# Designing an antibody Fv against a Mucilaginibacter histidine kinase domain protein

The target is a signal transduction histidine kinase dimerisation/phosphoacceptor domain-containing protein from Mucilaginibacter.

Target sequence: MKSPAKDKTKANSPGKTSDDTLRTLKHDINNQLSNILLALEQLRYEIPDASEDCTFYLESISLSTKKINALLKETE

Starting Fv, with heavy (HC) and light (LC) chains each numbered sequentially: VH: EVKLEESGGGLVQPGGSMKLSCVASGITISLVVTSWVRQSPEKGLEWVAEIENAFGGSATHYAASVKGRFTISRDDSKSSVYLQMNNLRPEDTGIYYCTTGGVPVPGFAYWGQGTSLTVSS VL: DIVLTQSPASLAVSLGQRATISCRASESLFRADENLLNWFQQRPGQPPKLLIYAASKLYSGVPARFSGSGSGTDFSLNIHPMEEDDTAMYFCQQDYSLPYTFGGGTKLEIK

All structures and binding changes described here are computed predictions, not measurements.

## CDR-H2 and the light-chain loops

The first step swaps HC Asn53 to His and LC Leu98 to Ser. Asn53 hydrogen-bonds to target Asn31 and Ser34, while Leu98 makes a backbone hydrogen bond to target Ser3. Predicted affinity increases, and both swaps are carried forward. In a shifted pose, His53 keeps the bond to Asn31 and rests against target Asn30 and Ser34, whereas Ser98 has no stable contact. HC Leu31 gains a backbone bond to Ser34 and touches target Glu41. A ring that also hydrogen-bonds may suit this polar patch, though neither swap is isolated.

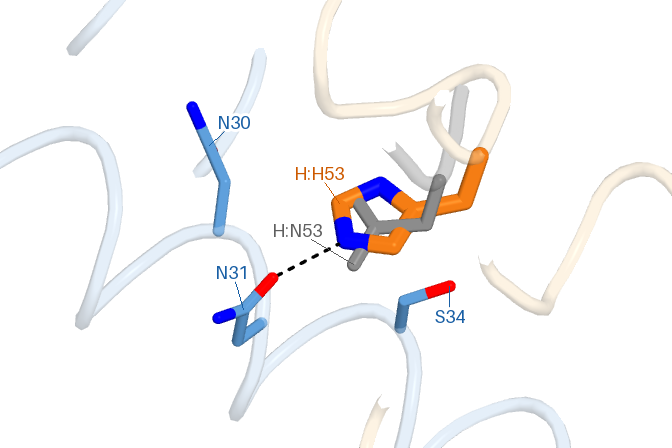
HC Asn53 to His beside target Asn30, Asn31 and Ser34, with the old side chain gray, the new one orange and the target blue. Here and below, any dashes link polar atoms that lie close in one sampled model; only those that persist from model to model count as bonds in the text.

The next step combines HC Val32 to Ile, LC Ser97 to Lys and LC Ser98 to Leu. Val32 grazes target Ser34 and Leu38, and neither serine holds a contact. The combination is predicted to weaken binding and is dropped. Ile32 only brushes Leu38, Leu98 only brushes target Ser3, and Lys97 finds no partner. The pose moves and HC Leu31 loses its newly gained contacts, which may contribute.

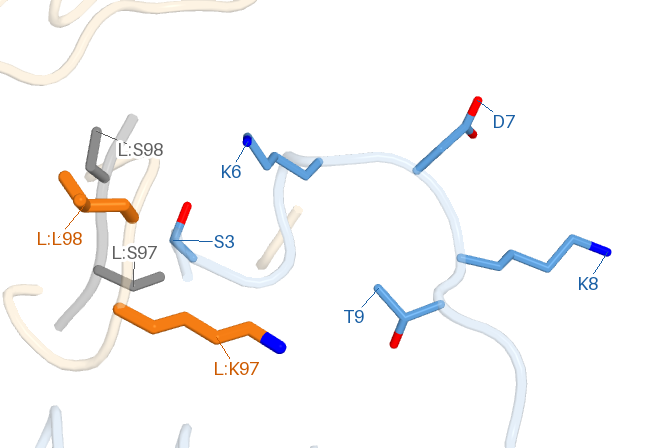
LC Ser97 to Lys and Ser98 to Leu, with target Ser3 and Lys6 through Thr9.

LC Tyr96, which has no lasting contact with the target, is then swapped to Phe. The change is predicted to be harmless but offers no gain, so Tyr stays. Phe96 also remains clear of the target, suggesting that the hydroxyl matters little.

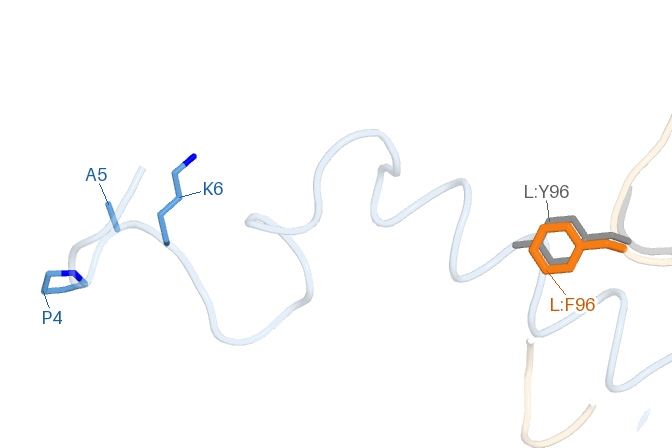
LC Tyr96 to Phe, with target Pro4, Ala5 and Lys6.

HC Phe55 to Met alters a broad contact. Phe55 lies against target Asn30, Leu33, Ser34, Leu37, Thr65, Lys66 and Asn69, and its backbone hydrogen-bonds to both asparagines. The variant is predicted to bind more tightly and becomes the best design so far. Met55 keeps the backbone bonds and the packing, except against Asn30 and Thr65, while HC Leu31 lets go of target Glu41. A flexible hydrophobic chain may fit beside the two target leucines more comfortably than a rigid ring.

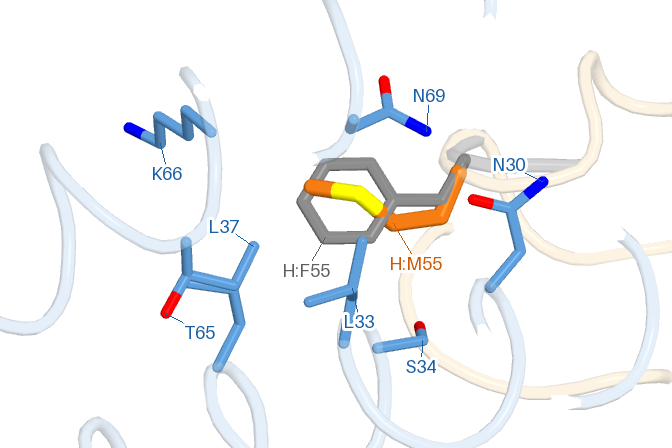
HC Phe55 to Met among target Asn30, Leu33, Ser34, Leu37, Thr65, Lys66 and Asn69.

The following step swaps LC Arg31 to His. The arginine forms a salt bridge with target Asp28 and leans on target Thr24. Predicted affinity decreases, and Arg is retained. His31 hydrogen-bonds to Asp28 and touches target Lys2, but the pose shifts and HC Pro106 leaves target Asn31. A shorter, mostly neutral side chain is probably a poor substitute for the charge pair.

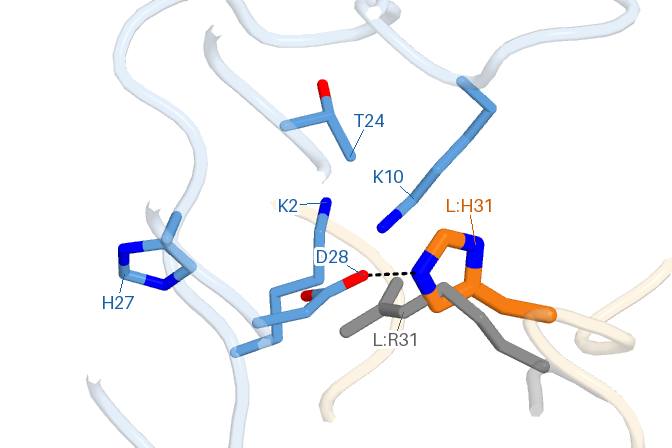
LC Arg31 to His, with target Lys2, Lys10, Thr24, His27 and Asp28.

## The surfaces around target Leu38 and Asn31

HC Leu31 to Tyr, HC Gly102 to Tyr and HC Val103 to Ser are tried together. Leu31 covers target Leu37 and Leu38, Gly102 skims Leu38, and Val103 sits against Leu38 and target Ala39. This design is far inferior by the score and is discarded. The model cannot place it reliably, so its contacts are unknown. Adding large rings while removing a nonpolar side chain could plausibly spoil the fit around Leu38.

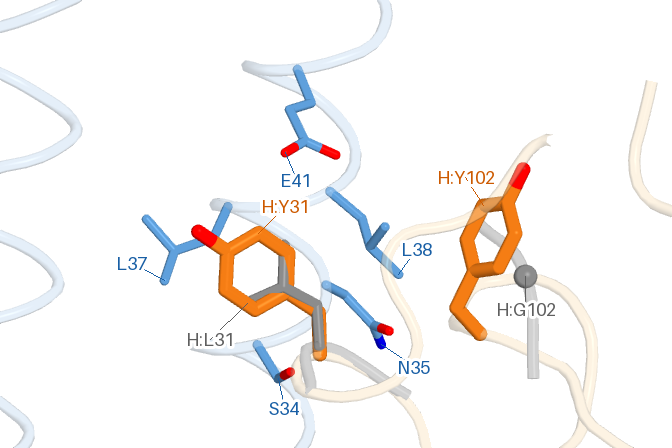
HC Leu31 to Tyr and Gly102 to Tyr, with target Ser34, Asn35, Leu37, Leu38 and Glu41.

Another step brings HC Gly26 to Arg, HC Glu52 to Arg and LC Ser28 to Thr. Glu52 makes slight contact with target His27, and the other two have no steady partner. The set is predicted to strengthen binding, and all three swaps join the best design so far. Arg52 hydrogen-bonds to target Asn31, Arg26 grazes target Gln42, and Thr28 stays out of contact. HC Ile27 parts from target Leu38. The new bond is a possible source of the gain, but this step cannot apportion credit.

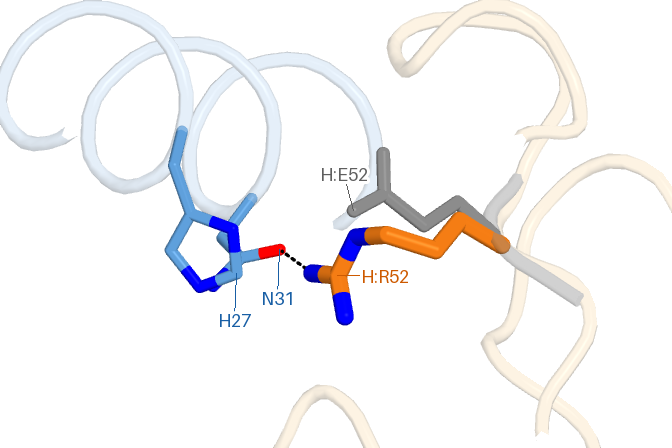
HC Glu52 to Arg beside target His27 and Asn31.

Next come HC Arg52 to Glu, HC Met55 to Phe and LC Arg31 to Tyr. These residues supply, respectively, a bond to target Asn31, the packing beside target Leu33 and Leu37, and the salt bridge to target Asp28. The result is predicted to bind more weakly and is set aside. In an altered pose, Glu52 bonds to target His27, Phe55 lacks the backbone bonds, and Tyr31 offers Asp28 only a neutral hydrogen bond. Any of these changes might contribute.

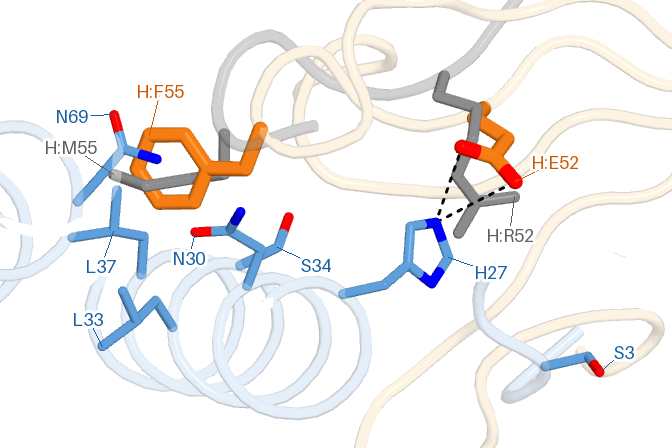
HC Met55 to Phe and Arg52 to Glu, with target Ser3, His27, Asn30, Leu33, Ser34, Leu37 and Asn69.

HC Arg52 to Tyr, on its own, again replaces a partner of target Asn31. Predicted affinity decreases sharply, so Arg stays. Tyr52 actually touches more of the target, hydrogen-bonding to His27, Asn31 and the Ser3 backbone and reaching Met1. However, the pose moves, separating HC Pro106 from Asn31 and LC Arg31 from target Thr24. A bond to Asn31 is evidently not enough, and arginine's charge or flexibility may also matter.

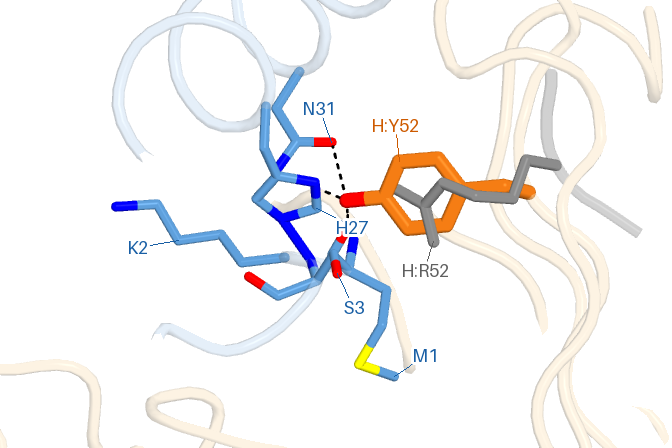
HC Arg52 to Tyr, with target Met1, Lys2, Ser3, His27 and Asn31.

## CDR-H1 and CDR-H3

The next step joins HC Arg26 to Lys, HC Leu31 to Asn and HC Pro104 to Val. Leu31 covers target Leu37 and Leu38, while Arg26 and Pro104 lightly touch target Gln42 and Asn35, respectively. Together the swaps are predicted to be very harmful, and none is kept. Lys26 and Val104 remain marginal contacts. Asn31 preserves the backbone bond to target Ser34 but leaves both leucines. Lost hydrophobic cover is a likely cost, and removing proline may also loosen CDR-H3.

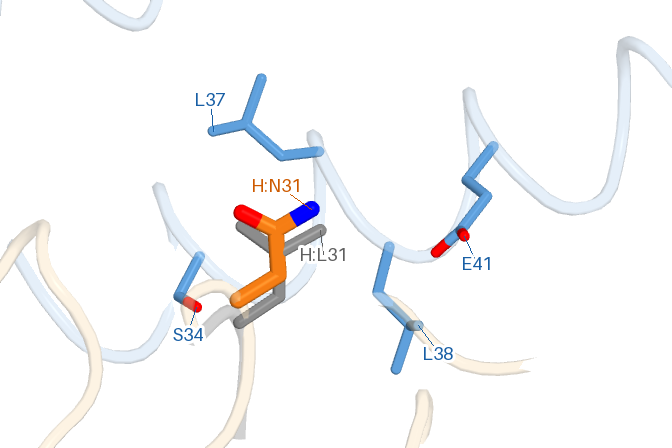
HC Leu31 to Asn, with target Ser34, Leu37, Leu38 and Glu41.

HC Gly102, at the edge of target Leu38, is then swapped to Ile. The variant is inferior by the score, and Gly remains. Ile102 still only skims Leu38, and HC Pro106 loses target Asn31, although HC Arg52 and Val103 gain contacts. The branched side chain may reshape the loop without burying much surface.

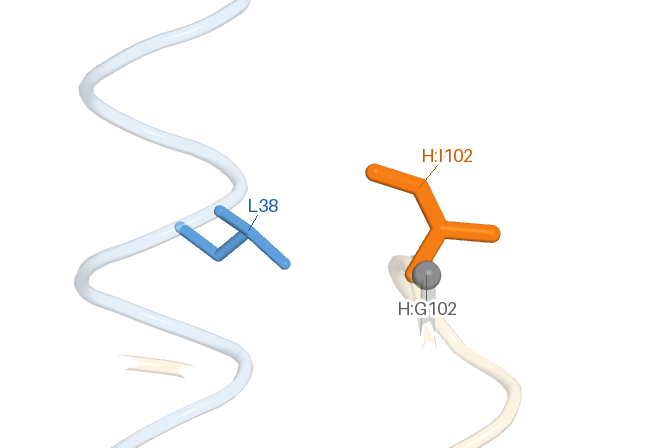
HC Gly102 to Ile beside target Leu38.

## The contacts of CDR-H2

HC His53 to Gln is paired with LC Tyr96 to Asp. His53 bonds to target Asn31 and rests against target Asn30 and Ser34, while Tyr96 is out of contact. The pair is predicted to weaken binding greatly and is rejected. Gln53 keeps the Asn31 bond but leaves Asn30, and Asp96 touches no target residue. Backbone bonds from HC Leu31 to Ser34 and from HC Met55 to Asn30 disappear. The histidine ring may help seat these neighbours, although Asp96 could instead be disturbing the antibody itself.

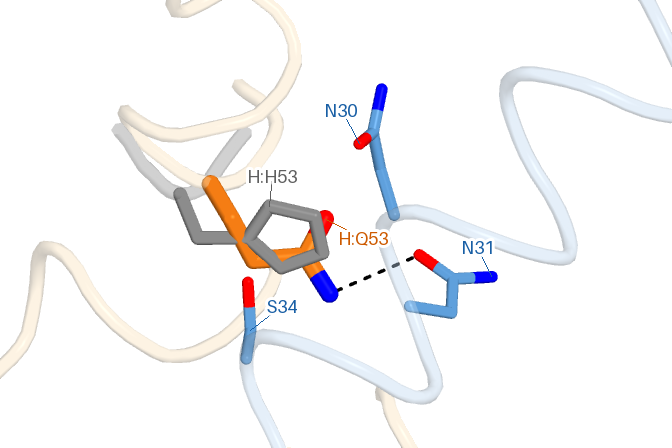
HC His53 to Gln, with target Asn30, Asn31 and Ser34.

A further step combines HC Arg52 to Ser, HC Met55 to Phe and HC Pro104 to Phe. Arg52 bonds to target Asn31, Met55 to target Asn30 and Asn69, and Pro104 grazes target Asn35. Predicted affinity decreases steeply, and the design is dropped. The pose shifts, Ser52 has no partner, and Phe55 loses the Asn69 bond. Phe104 both touches and hydrogen-bonds to Asn35, apparently without making up for these losses.

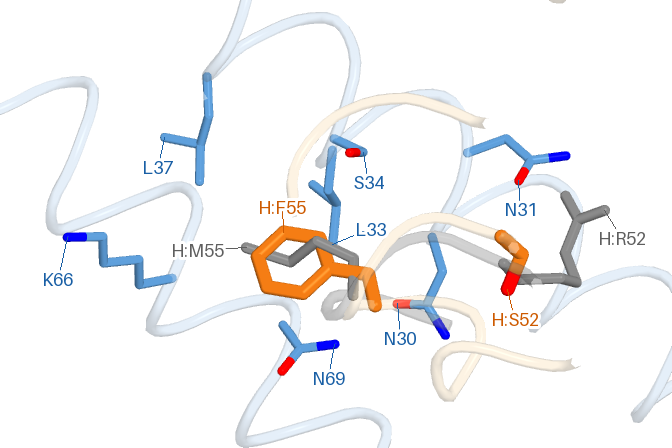
HC Met55 to Phe and Arg52 to Ser, with target Asn30, Asn31, Leu33, Ser34, Leu37, Lys66 and Asn69.

HC Met55 to Phe is then made alone, at the site lined by target Leu33 and Leu37. It is predicted to be harmful, so Met is kept. Phe55 retains both backbone bonds and adds packing against target Asn30 and Thr65. The contacts do not explain the loss, but the preference for Met now holds in two backgrounds.

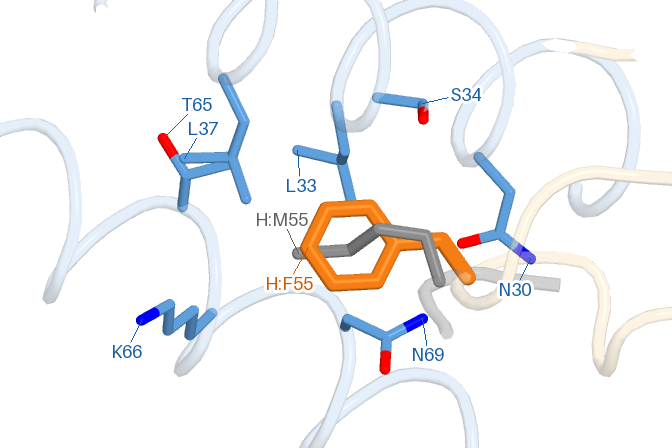
HC Met55 to Phe among target Asn30, Leu33, Ser34, Leu37, Thr65, Lys66 and Asn69.

## Beside target Leu37, Leu38 and His27

HC Leu31 to Asn, now by itself, replaces the side chain covering target Leu37 and Leu38. This variant is predicted to bind more weakly and is not adopted. Asn31 keeps the backbone bond to target Ser34 and touches Leu38, but loses Leu37. Although HC Ile27 and Val32 close in on Leu38, a polar amide seems ill suited to this greasy patch.

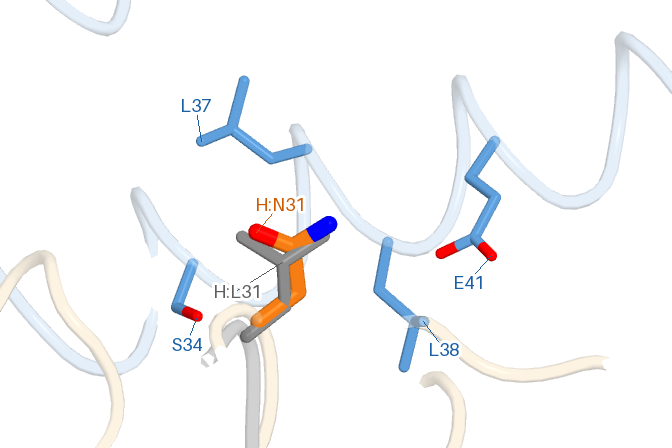
HC Leu31 to Asn, with target Ser34, Leu37, Leu38 and Glu41.

The next step swaps only HC Arg52 to Glu, changing the residue that bonds to target Asn31. Predicted affinity decreases, and Arg is retained. Glu52 loses that bond and merely brushes target His27. Isolated in this way, the swap suggests that Arg52 contributed to the earlier three-swap gain, perhaps helped by its positive charge near target Asp28.

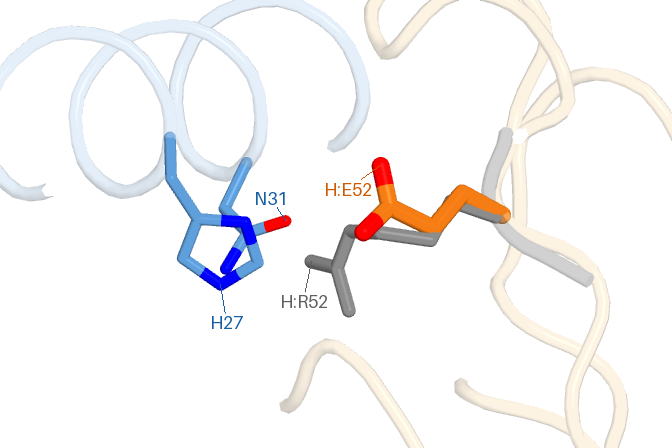
HC Arg52 to Glu beside target His27 and Asn31.

HC Val32 to Glu changes a residue in light contact with target Ser34 and Leu38. The swap is predicted to be severely harmful and is discarded. Glu32 presses against Leu38 with no salt bridge to the target. Confining a charge beside a nonpolar surface is the probable penalty.

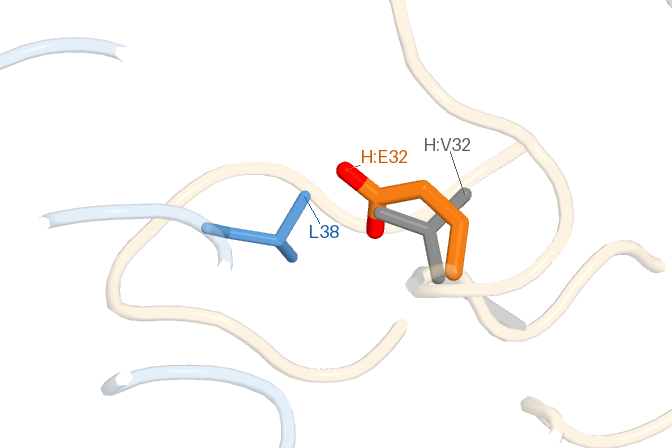
HC Val32 to Glu beside target Leu38.

## The final design and what the target favors

The best design overall carries HC Gly26 to Arg, Glu52 to Arg, Asn53 to His and Phe55 to Met, with LC Ser28 to Thr and Leu98 to Ser. It is predicted to bind far more tightly than the start, through a confidently modelled interface.

Final sequence: VH: EVKLEESGGGLVQPGGSMKLSCVASRITISLVVTSWVRQSPEKGLEWVAEIRHAMGGSATHYAASVKGRFTISRDDSKSSVYLQMNNLRPEDTGIYYCTTGGVPVPGFAYWGQGTSLTVSS VL: DIVLTQSPASLAVSLGQRATISCRASETLFRADENLLNWFQQRPGQPPKLLIYAASKLYSGVPARFSGSGSGTDFSLNIHPMEEDDTAMYFCQQDYSSPYTFGGGTKLEIK

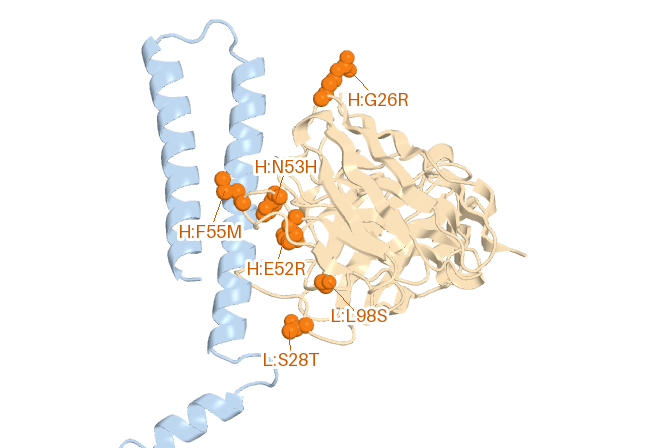
The final complex, with the target pale blue, the binder pale orange and the side chains that differ from the start as orange spheres.

The predictions favor nonpolar side chains over the target's helical leucines. HC Met55 is preferred to Phe beside Leu33 and Leu37, and its backbone bonds to Asn30 and Asn69. HC Leu31 covers Leu37 and Leu38, and HC Val103 meets Leu38 and Ala39, although Val103 is never varied alone.

On the polar surface, they favor arginine at HC position 52 for target Asn31 and at LC position 31 for target Asp28. HC His53 and Pro106 also meet Asn31, and HC Thr28 bonds to target Glu41, but their individual contributions are not isolated.

The predictions disfavor Asn at HC position 31, Glu at HC position 32, and bulk in place of HC Gly102. They also disfavor replacing HC Arg52 or LC Arg31 with the rings tried here. Extra contacts are no guarantee of higher predicted affinity, particularly when they come with a changed pose that pulls HC Pro106 away from target Asn31.